Engineer: The target is Epididymal secretory E1 from Brachionus plicatilis: MLTFIIFSAIIGISKAQLDFKDCGSKNGAVKSIEVEGCTETPCKLIRGKNANVKIKFIPTISTITLRPRFTATVSGFSLNFSLDENDGCLLGASCPADRNVENQIEFSVPILNSFPIVKGQIKMRIVGDRNINIVCIEMPMQTSN

The starting design is an 80-residue minibinder: GEEESSSSSVLQIDVTFTAKNYEFAKSFLTEFVRSAVREGQKVNVYLPGFPPIEVSSEDDLEVLLERLEEYLEYLLAKEQ

Predicted structure:
Amino acid sequence: MLTFIIFSAIIGISKAQLDFKDCGSKNGAVKSIEVEGCTETPCKLIRGKNANVKIKFIPTISTITLRPRFTATVSGFSLNFSLDENDGCLLGASCPADRNVENQIEFSVPILNSFPIVKGQIKMRIVGDRNINIVCIEMPMQTSN
Amino acid sequence: GEEESSSSSVLQIDVTFTAKNYEFAKSFLTEFVRSAVREGQKVNVYLPGFPPIEVSSEDDLEVLLERLEEYLEYLLAKEQ
């Protein structure tokens, strides 16, 4: 009896769940964020490799579109960007997104060798129709070799 | 014939900085964009209130640098 409980707890703990700040998920609820190879913040983002990210969330409105947006902040300098493929419907989301139905977006961010070695904050938003914020996640990150 | 867009990701970046951190922002953007274009990646840079700058070669870096100086002048004028 106790042995089975211990195994279940260990299995549940093996998931790489990251602490994050919610920065304005007014039209959704974040369920989890996973960054491949990262078990705690700041995540070590290796130059020359991809950072694979999965976000699970529940929209509280219906939306036809879902688009990830990124803000990197280093020493007060902010850079907002999106990848060329920023259509969440091509990144694993179910579109149209139904309100109150769990959804997910998976994306691979190339950490170019051109990135300087820095520590900072990354803000990840998922915006829906008319750029309405569904999800806003903020977490520390750093680049390395 | 249709022109094929780049096969690699094209980064659409909106950049904000202050006069206080301008030197860091300039250095970061220059290093990032230069290395990206050397690898064949295009970067579209947007500064608030300015037309976008598409950087696809090192020649375009001079335009970017001029635009960054213009934006700094705008920021400094606002602080008057």
């Amino acid at each position: 009896m106790l042995t089975f409980i211990i195994f279940s707890a260990i299995i549940g703990i093996s998931k790489a769940q990251l602490d994050f700040k919610d920065c304005g998920s007014k039209n959704g609820a974040v369920k989890s964020i996973e960054v491949e190879g990262c078990t705690e913040t700041p995540c070590k983002l290796i130059r020359g490799k991809n950072a694979n990210v999965k976000i699970k969330f529940i929209p509280t409105i219906s939306t036809i579109t879902l688009r990830p947006r990124f803000t990197a902040t280093v020493s007060g300098f902010s850079l907002n960007f999106s990848l060329d493929e920023n259509d969440g419907c091509l990144l694993g989301a179910s579109c149209p997104a139904d309100r109150n139905v769990e959804n997910q977006i998976e994306f691979s961010v190339p950490i170019l060798n051109s990135f300087p070695i820095v520590k900072g904050q990354i803000k990840m938003r998922i915006v829906g129709d008319r750029n309405i914020n569904i999800v806003c996640i903020e977490m520390p990150m750093q680049t390395s070799n | 014939g249709e022109e094929e867009s780049s096969s690699s990701s094209v980064l659409q970046i909106d950049v904000t900085f202050t006069a206080k951190n301008y030197e860091f922002a300039k250095s970061f953007l220059t290093e990032f964009v230069r290395s990206a274009v050397r690898e064949g990646q295009k970067v579209n840079v947007y500064l608030p209130g300015f037309p976008p700058i598409e950087v696809s070669s090192e020649d375009d870096l001079e335009v970017l640098l001029e635009r960054l100086e213009e934006y700094l002048e705008y920021l400094l004028a606002k602080e008057q």

How does it sit?

Analyst: Every structure and outcome here is computed, with no laboratory measurement. The binder's first strand pairs with a target strand, Asp14 and Thr16 making backbone hydrogen bonds to target Asn80 and Ser78. Its first helix covers target Phe77, Phe115 and Pro116.

Engineer: Binder Phe24, on that helix, touches target Val74, Ser75 and Phe77. Is lysine in place of Phe24 going to weaken binding?

Analyst: No, predicted binding improves, making this the current lead. Lys24 has no steady contact, and the pose shifts so that Gln12 pairs with target Asn80. The contacts don't explain the gain.

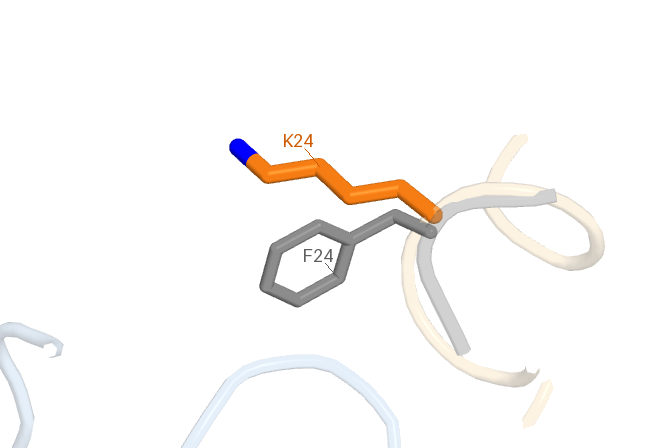
Lysine in place of Phe24, old side chain gray and new orange; target residues, blue elsewhere, are too distant to appear. Dashes in these pictures mark polar contacts in a single prediction; the discussion ignores those that don't recur across predictions.

Engineer: Next come aspartate in place of Ser6, a loop residue without steady contact, and lysine in place of Ala36, which grazes target Ser114. Is binding unaffected?

Analyst: No, it is predicted to drop sharply. No reliable pose emerges, so the cause is unclear.

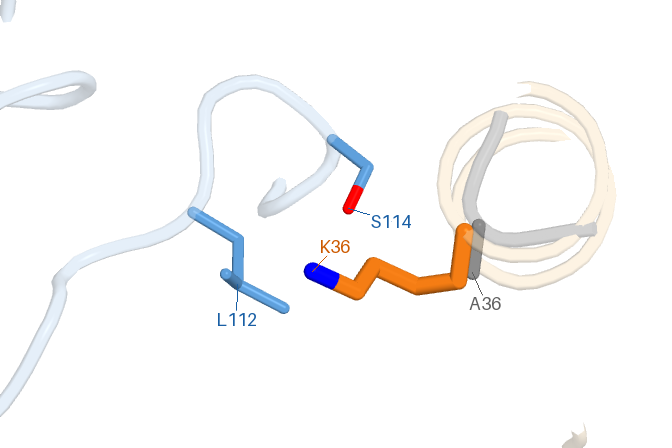
Lysine in place of Ala36, overlaid on the earlier pose beside target Leu112 and Ser114.

Engineer: How does binding shift with arginine in place of Phe17 and asparagine in place of Ser35? The originals touch target Gly76 and Ser114, respectively.

Analyst: Downward, in the prediction. The binder's placement becomes uncertain, and either change could be responsible.

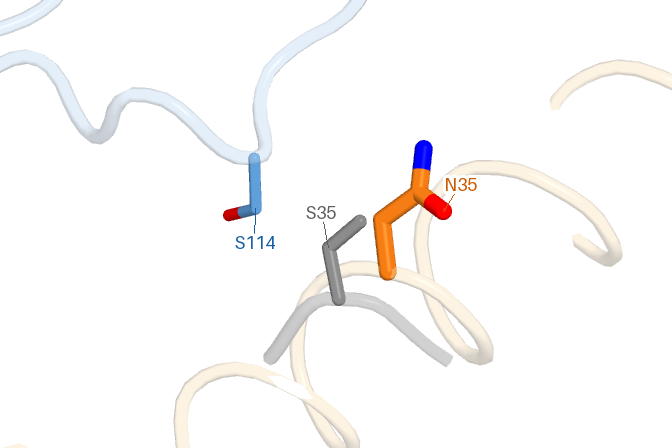
Asparagine in place of Ser35, with target Ser114.

Engineer: Binder Ser9 hydrogen-bonds to target Ser82 from a loop, while Ser35 rests against target Ser114. Is lysine in place of Ser9, with glycine in place of Ser35, better or worse?

Analyst: Far better, as modelled, and both join the current lead. Lys9 has no steady contact and Gly35 only brushes target Ser114. The pose shifts, restoring the original strand pairing and setting Val15 against target Leu79. That may explain the gain, though neither change can take sole credit.

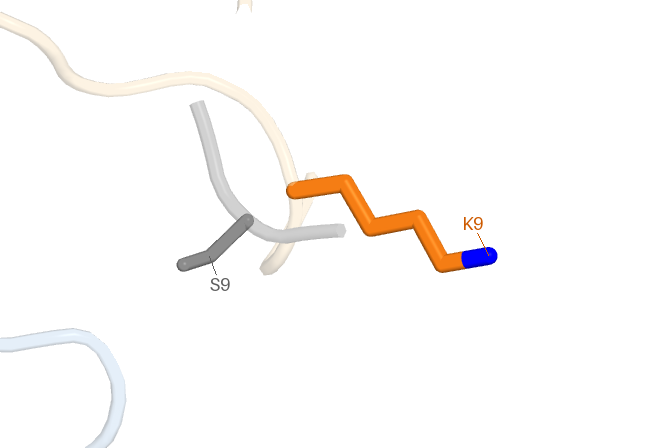
Lysine in place of Ser9, with no target residue near enough to show.

Engineer: Will asparagine in place of Gly1 and leucine in place of Ile13 bind worse? Gly1 has no steady partner, and Ile13 grazes target Leu79, Asn80 and Phe81.

Analyst: Yes, predicted binding is worse. Asn1 stays free, Leu13 meets target Phe77, and the strand pairing slips by two residues. Isoleucine's stronger preference for strands may matter.

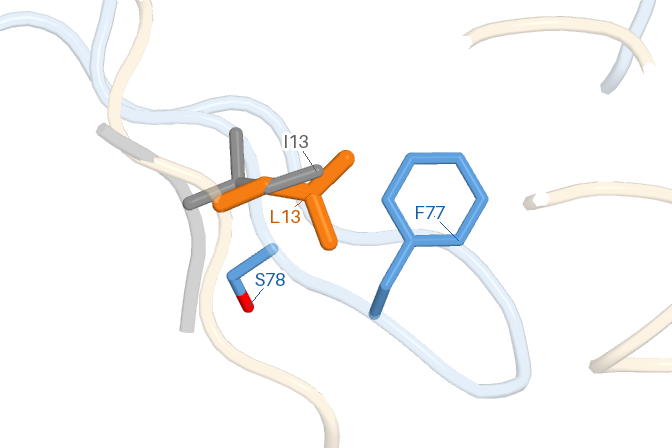
Leucine in place of Ile13, with target Phe77 and Ser78.

Engineer: On the binder helix, Glu31 touches target Pro116, and Phe32 touches target Leu112, Ser114 and Phe115. Would asparagine in place of Glu31 and histidine in place of Phe32 leave binding unchanged?

Analyst: No, computed binding falls steeply, with no dependable pose. Histidine may be too polar for that patch, but its effect isn't isolated.

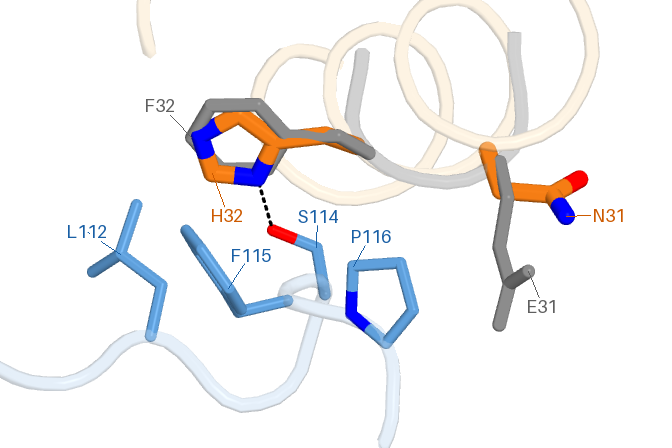
Asparagine in place of Glu31 and histidine in place of Phe32, with target Leu112, Ser114, Phe115 and Pro116.

Engineer: Binder Phe28 nestles among target Val74, Phe77, Leu79, Phe115, Pro116 and Val118. What happens with tyrosine in place of Phe28, plus isoleucine in place of Leu68, off the interface on the second helix?

Analyst: Expected binding drops greatly, and the pose is unresolved. Burying a hydroxyl among nonpolar side chains could be costly.

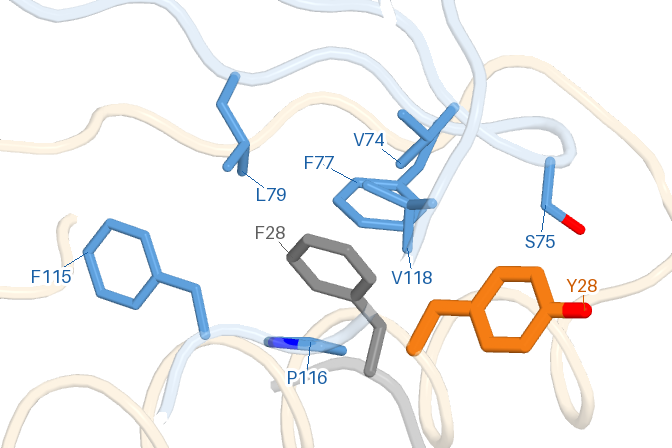
Tyrosine in place of Phe28, with target residues including Phe77, Leu79 and Phe115.

Engineer: Binder Gln12 lightly touches target Asn80, Phe81 and Ser82, and Ala36 grazes target Ser114. Is alanine in place of Gln12, with methionine in place of Ala36, better or worse?

Analyst: Far worse, by prediction. Alanine may weaken the strand or methionine crowd the target loop, but there is no trustworthy pose to check.

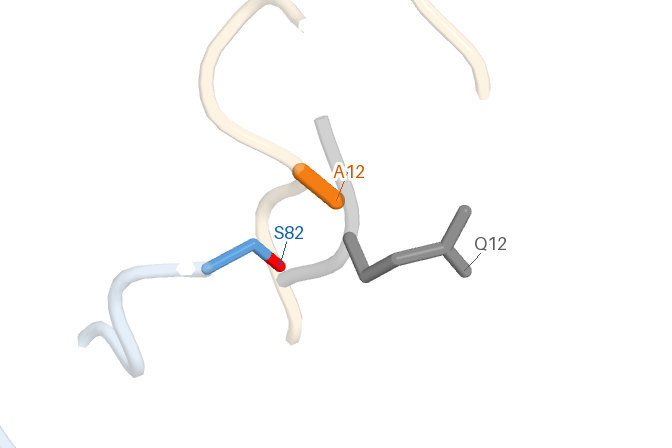
Alanine in place of Gln12, with target Ser82.

Engineer: Do valine in place of Ser8 and valine in place of Thr16 hurt binding? Ser8 lacks steady contact, while Thr16 pairs with target Ser78.

Analyst: Yes, modelled binding is much weaker, without a settled pose. Valine could make the same backbone bond, so the reason is uncertain.

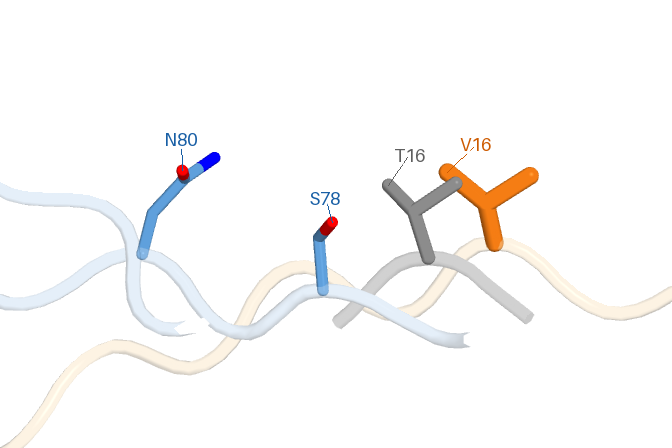
Valine in place of Thr16, with target Ser78 and Asn80.

Engineer: Binder Phe17 brushes target Phe77, and Phe28 fills the nonpolar patch. Does binding hold steady with tryptophan in place of Phe17 and leucine in place of Phe28?

Analyst: No, it is predicted to fall. Trp17 hydrogen-bonds to the backbone of target Ser75, but Leu28 reaches only target Phe77 and Val118, and the strand slips. Leucine probably fills the patch less fully.

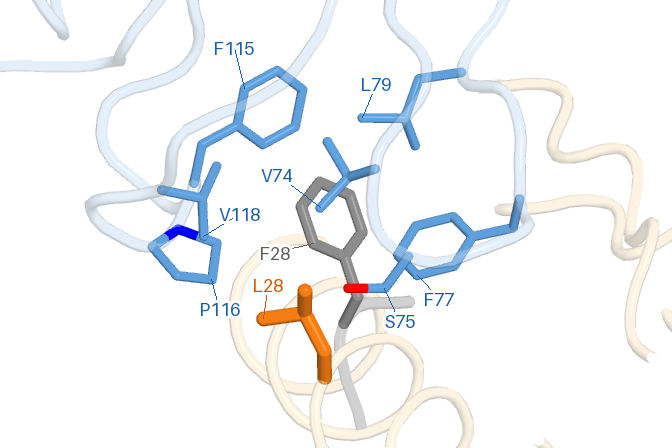
Leucine in place of Phe28, with target residues including Phe77 and Val118.

Engineer: Binder Asn21 hydrogen-bonds to the backbone of target Gly76, and Phe32 lies against target Leu112, Ser114 and Phe115. How does binding move with serine in place of Asn21 and leucine in place of Phe32?

Analyst: Upward, as computed, and both enter the current lead. Ser21 keeps that bond, Leu32 reaches target Phe81 as well as Leu112 and Phe115, and binder Gln12 gains backbone pairing with target Ser82. The smaller side chains may together allow closer seating.

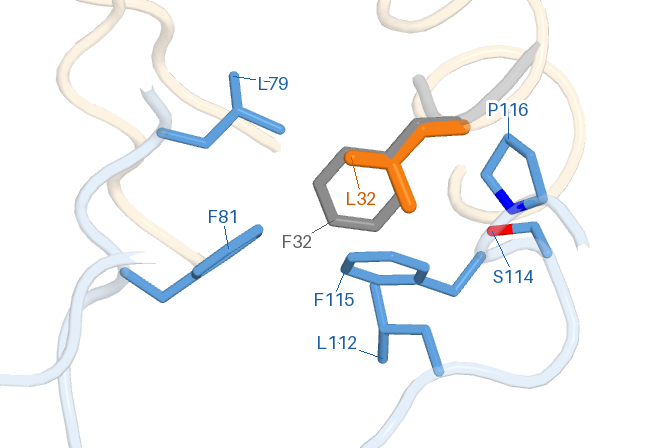
Leucine in place of Phe32, with target residues including Phe81, Leu112 and Phe115.

Engineer: Binder Phe28 now contacts target Phe77, Leu79, Phe115, Pro116 and Val118. Is tyrosine in place of Phe28 better or worse alongside isoleucine in place of Leu76, which lies off the interface?

Analyst: Far worse, in the prediction. Tyr28 loses target Leu79 and Phe115, and Glu31 leaves target Pro116, suggesting the hydroxyl prevents snug packing.

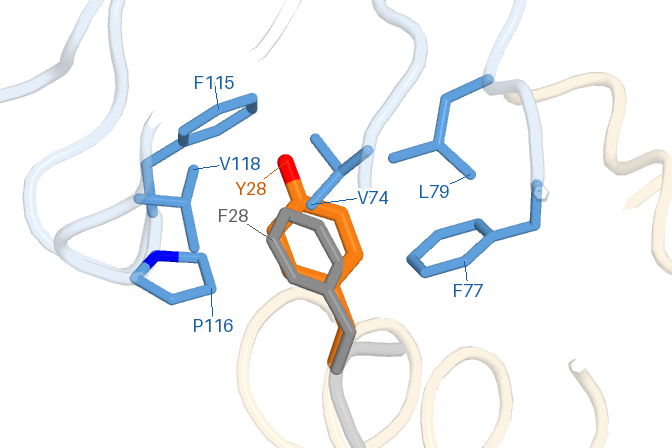
Tyrosine in place of Phe28, with target residues including Leu79 and Phe115.

Engineer: Will tyrosine in place of Phe28, in that same patch, weaken binding when paired with asparagine in place of the free Gly1?

Analyst: Yes, a large loss is expected. Tyr28 sheds the same contacts while Asn1 makes no steady ones, which points toward tyrosine as the cause.

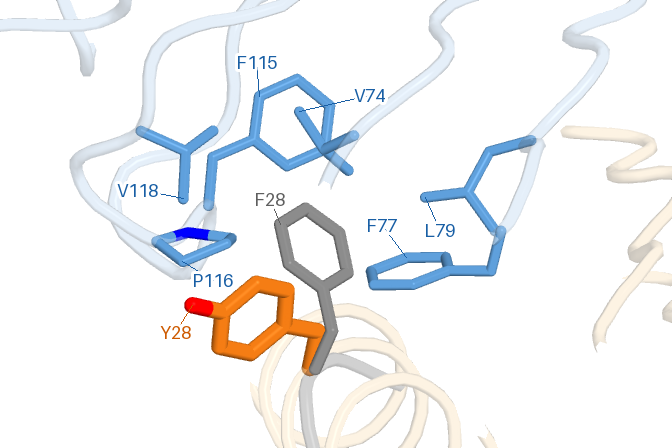
Tyrosine in place of Phe28, with target residues including Phe77 and Pro116.

Engineer: Binder Ile13 rests on target Leu79 and Phe81, and Phe17 grazes target Phe77. Is binding unaffected by methionine in place of Ile13 and tryptophan in place of Phe17?

Analyst: No, predicted binding plunges, leaving no credible pose. Flexible methionine may support the strand less well, though tryptophan could contribute.

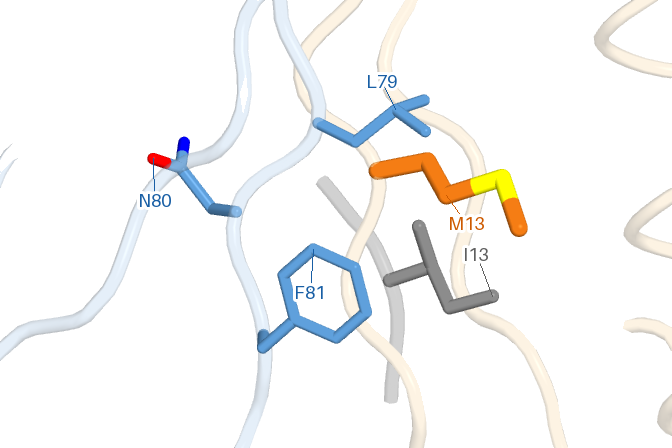
Methionine in place of Ile13, with target Leu79, Asn80 and Phe81.

Engineer: How does binding respond to leucine in place of Ile13 and tyrosine in place of Phe28? Both originals touch target Leu79.

Analyst: It shifts far downward, as modelled. Neither replacement touches that leucine, and Leu32 loses target Phe81, so the nonpolar core seems to loosen.

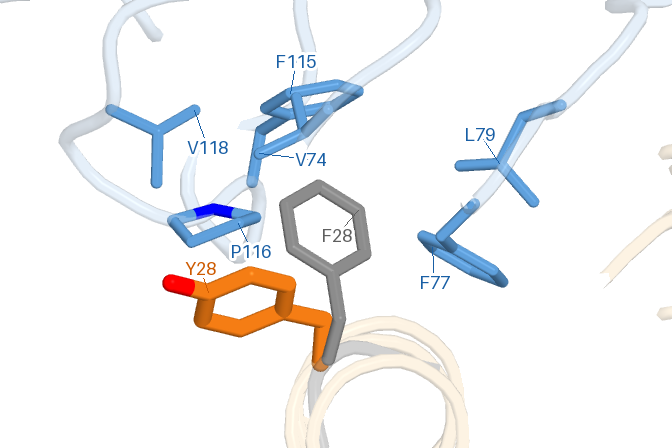
Tyrosine in place of Phe28, with target residues including Val74 and Leu79.

Engineer: Take tyrosine in place of Phe28, in the nonpolar patch, with methionine in place of Ala36, whose backbone bonds to target Ser114. Better or worse?

Analyst: Computed binding is far worse. Met36 reaches target Leu112 and Phe115, but the pose shifts and Tyr28 keeps only target Phe77 and Val118. The added packing apparently cannot compensate.

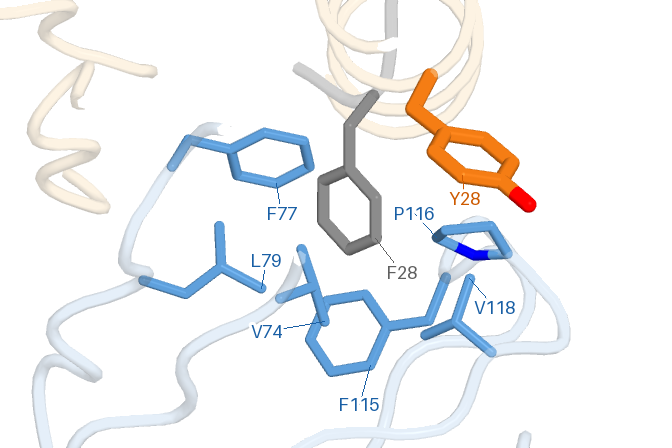
Tyrosine in place of Phe28, with target residues including Phe77 and Val118.

Engineer: Binder Leu11 brushes target Ser82 and Leu112, while Gln12 bonds to and rests on that serine. Will valine in place of Leu11 and lysine in place of Gln12 bind worse?

Analyst: Yes, much worse by prediction. Both pair with the backbone of target Ser82, but Ile13 and Leu32 lose target Phe81, which may be the greater cost.

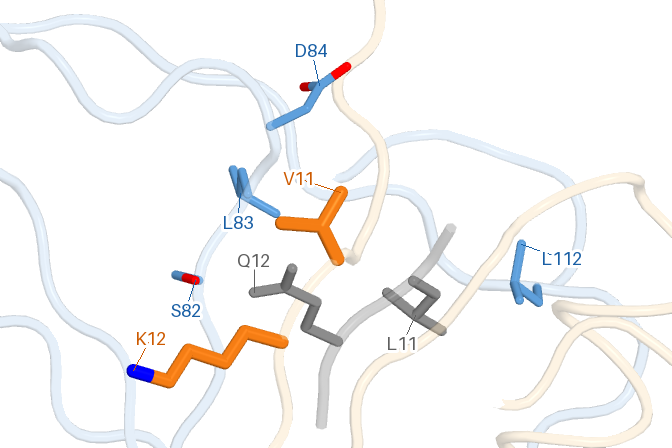
Valine in place of Leu11 and lysine in place of Gln12, with target Ser82, Leu83, Asp84 and Leu112.

Engineer: Binder Gln12 holds target Ser82, and Phe17 skims target Phe77. Would glutamate in place of Gln12 and isoleucine in place of Phe17 leave binding as it is?

Analyst: No, a steep drop is predicted. Glu12 keeps glutamine's contacts and Ile17 settles on target Phe77, while binder Thr18 replaces Ser21 in bonding to target Gly76. That rearrangement or the new charge might matter, but the contacts give no clear explanation.

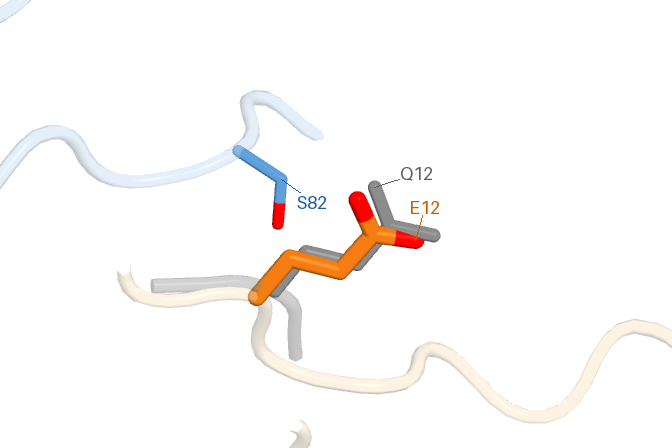
Glutamate in place of Gln12, with target Ser82.

Engineer: Which design is best overall?

Analyst: The one carrying Lys9, Ser21, Lys24, Leu32 and Gly35. It has a confidently modelled interface and is predicted to bind far better than the start: GEEESSSSKVLQIDVTFTAKSYEKAKSFLTELVRGAVREGQKVNVYLPGFPPIEVSSEDDLEVLLERLEEYLEYLLAKEQ

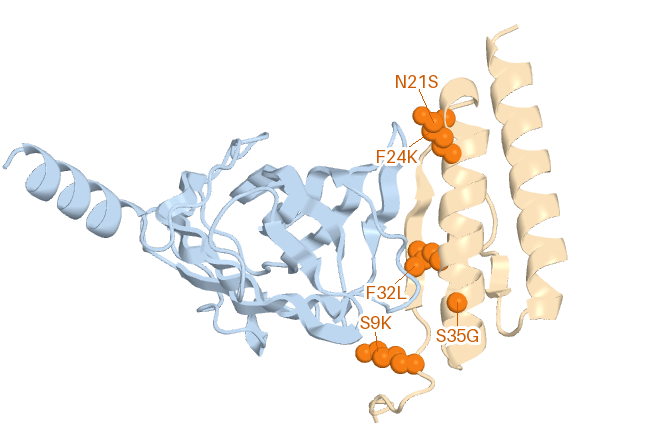
The final complex, target pale blue and binder pale orange, with side chains that differ from the start as orange spheres.

Engineer: What does this target want from a binder?

Analyst: The predictions favor a paired strand beside a helix that covers the nonpolar patch. On the strand, binder Gln12, Asp14 and Thr16 make backbone bonds to target Ser82, Asn80 and Ser78. Beta-branched Ile13 and Val15 cover target Leu79, with Ile13 also reaching target Phe81.

On the binder helix, they favor phenylalanine at 28 in the middle of the patch and leucine at 32 against target Phe81, Leu112 and Phe115. Around these, small polar Ser21 bonds to target Gly76, Lys24 and Ala25 rest on target Phe77, Glu31 meets target Pro116, and the backbone of Ala36 bonds to target Ser114.

Above all, they argue against tyrosine at binder position 28. Designs with bulky residues at 36, histidine at 32, or replacements for Gln12, Ile13 or Phe17 also fare poorly, though each of those changes comes paired with another, so its own share is uncertain.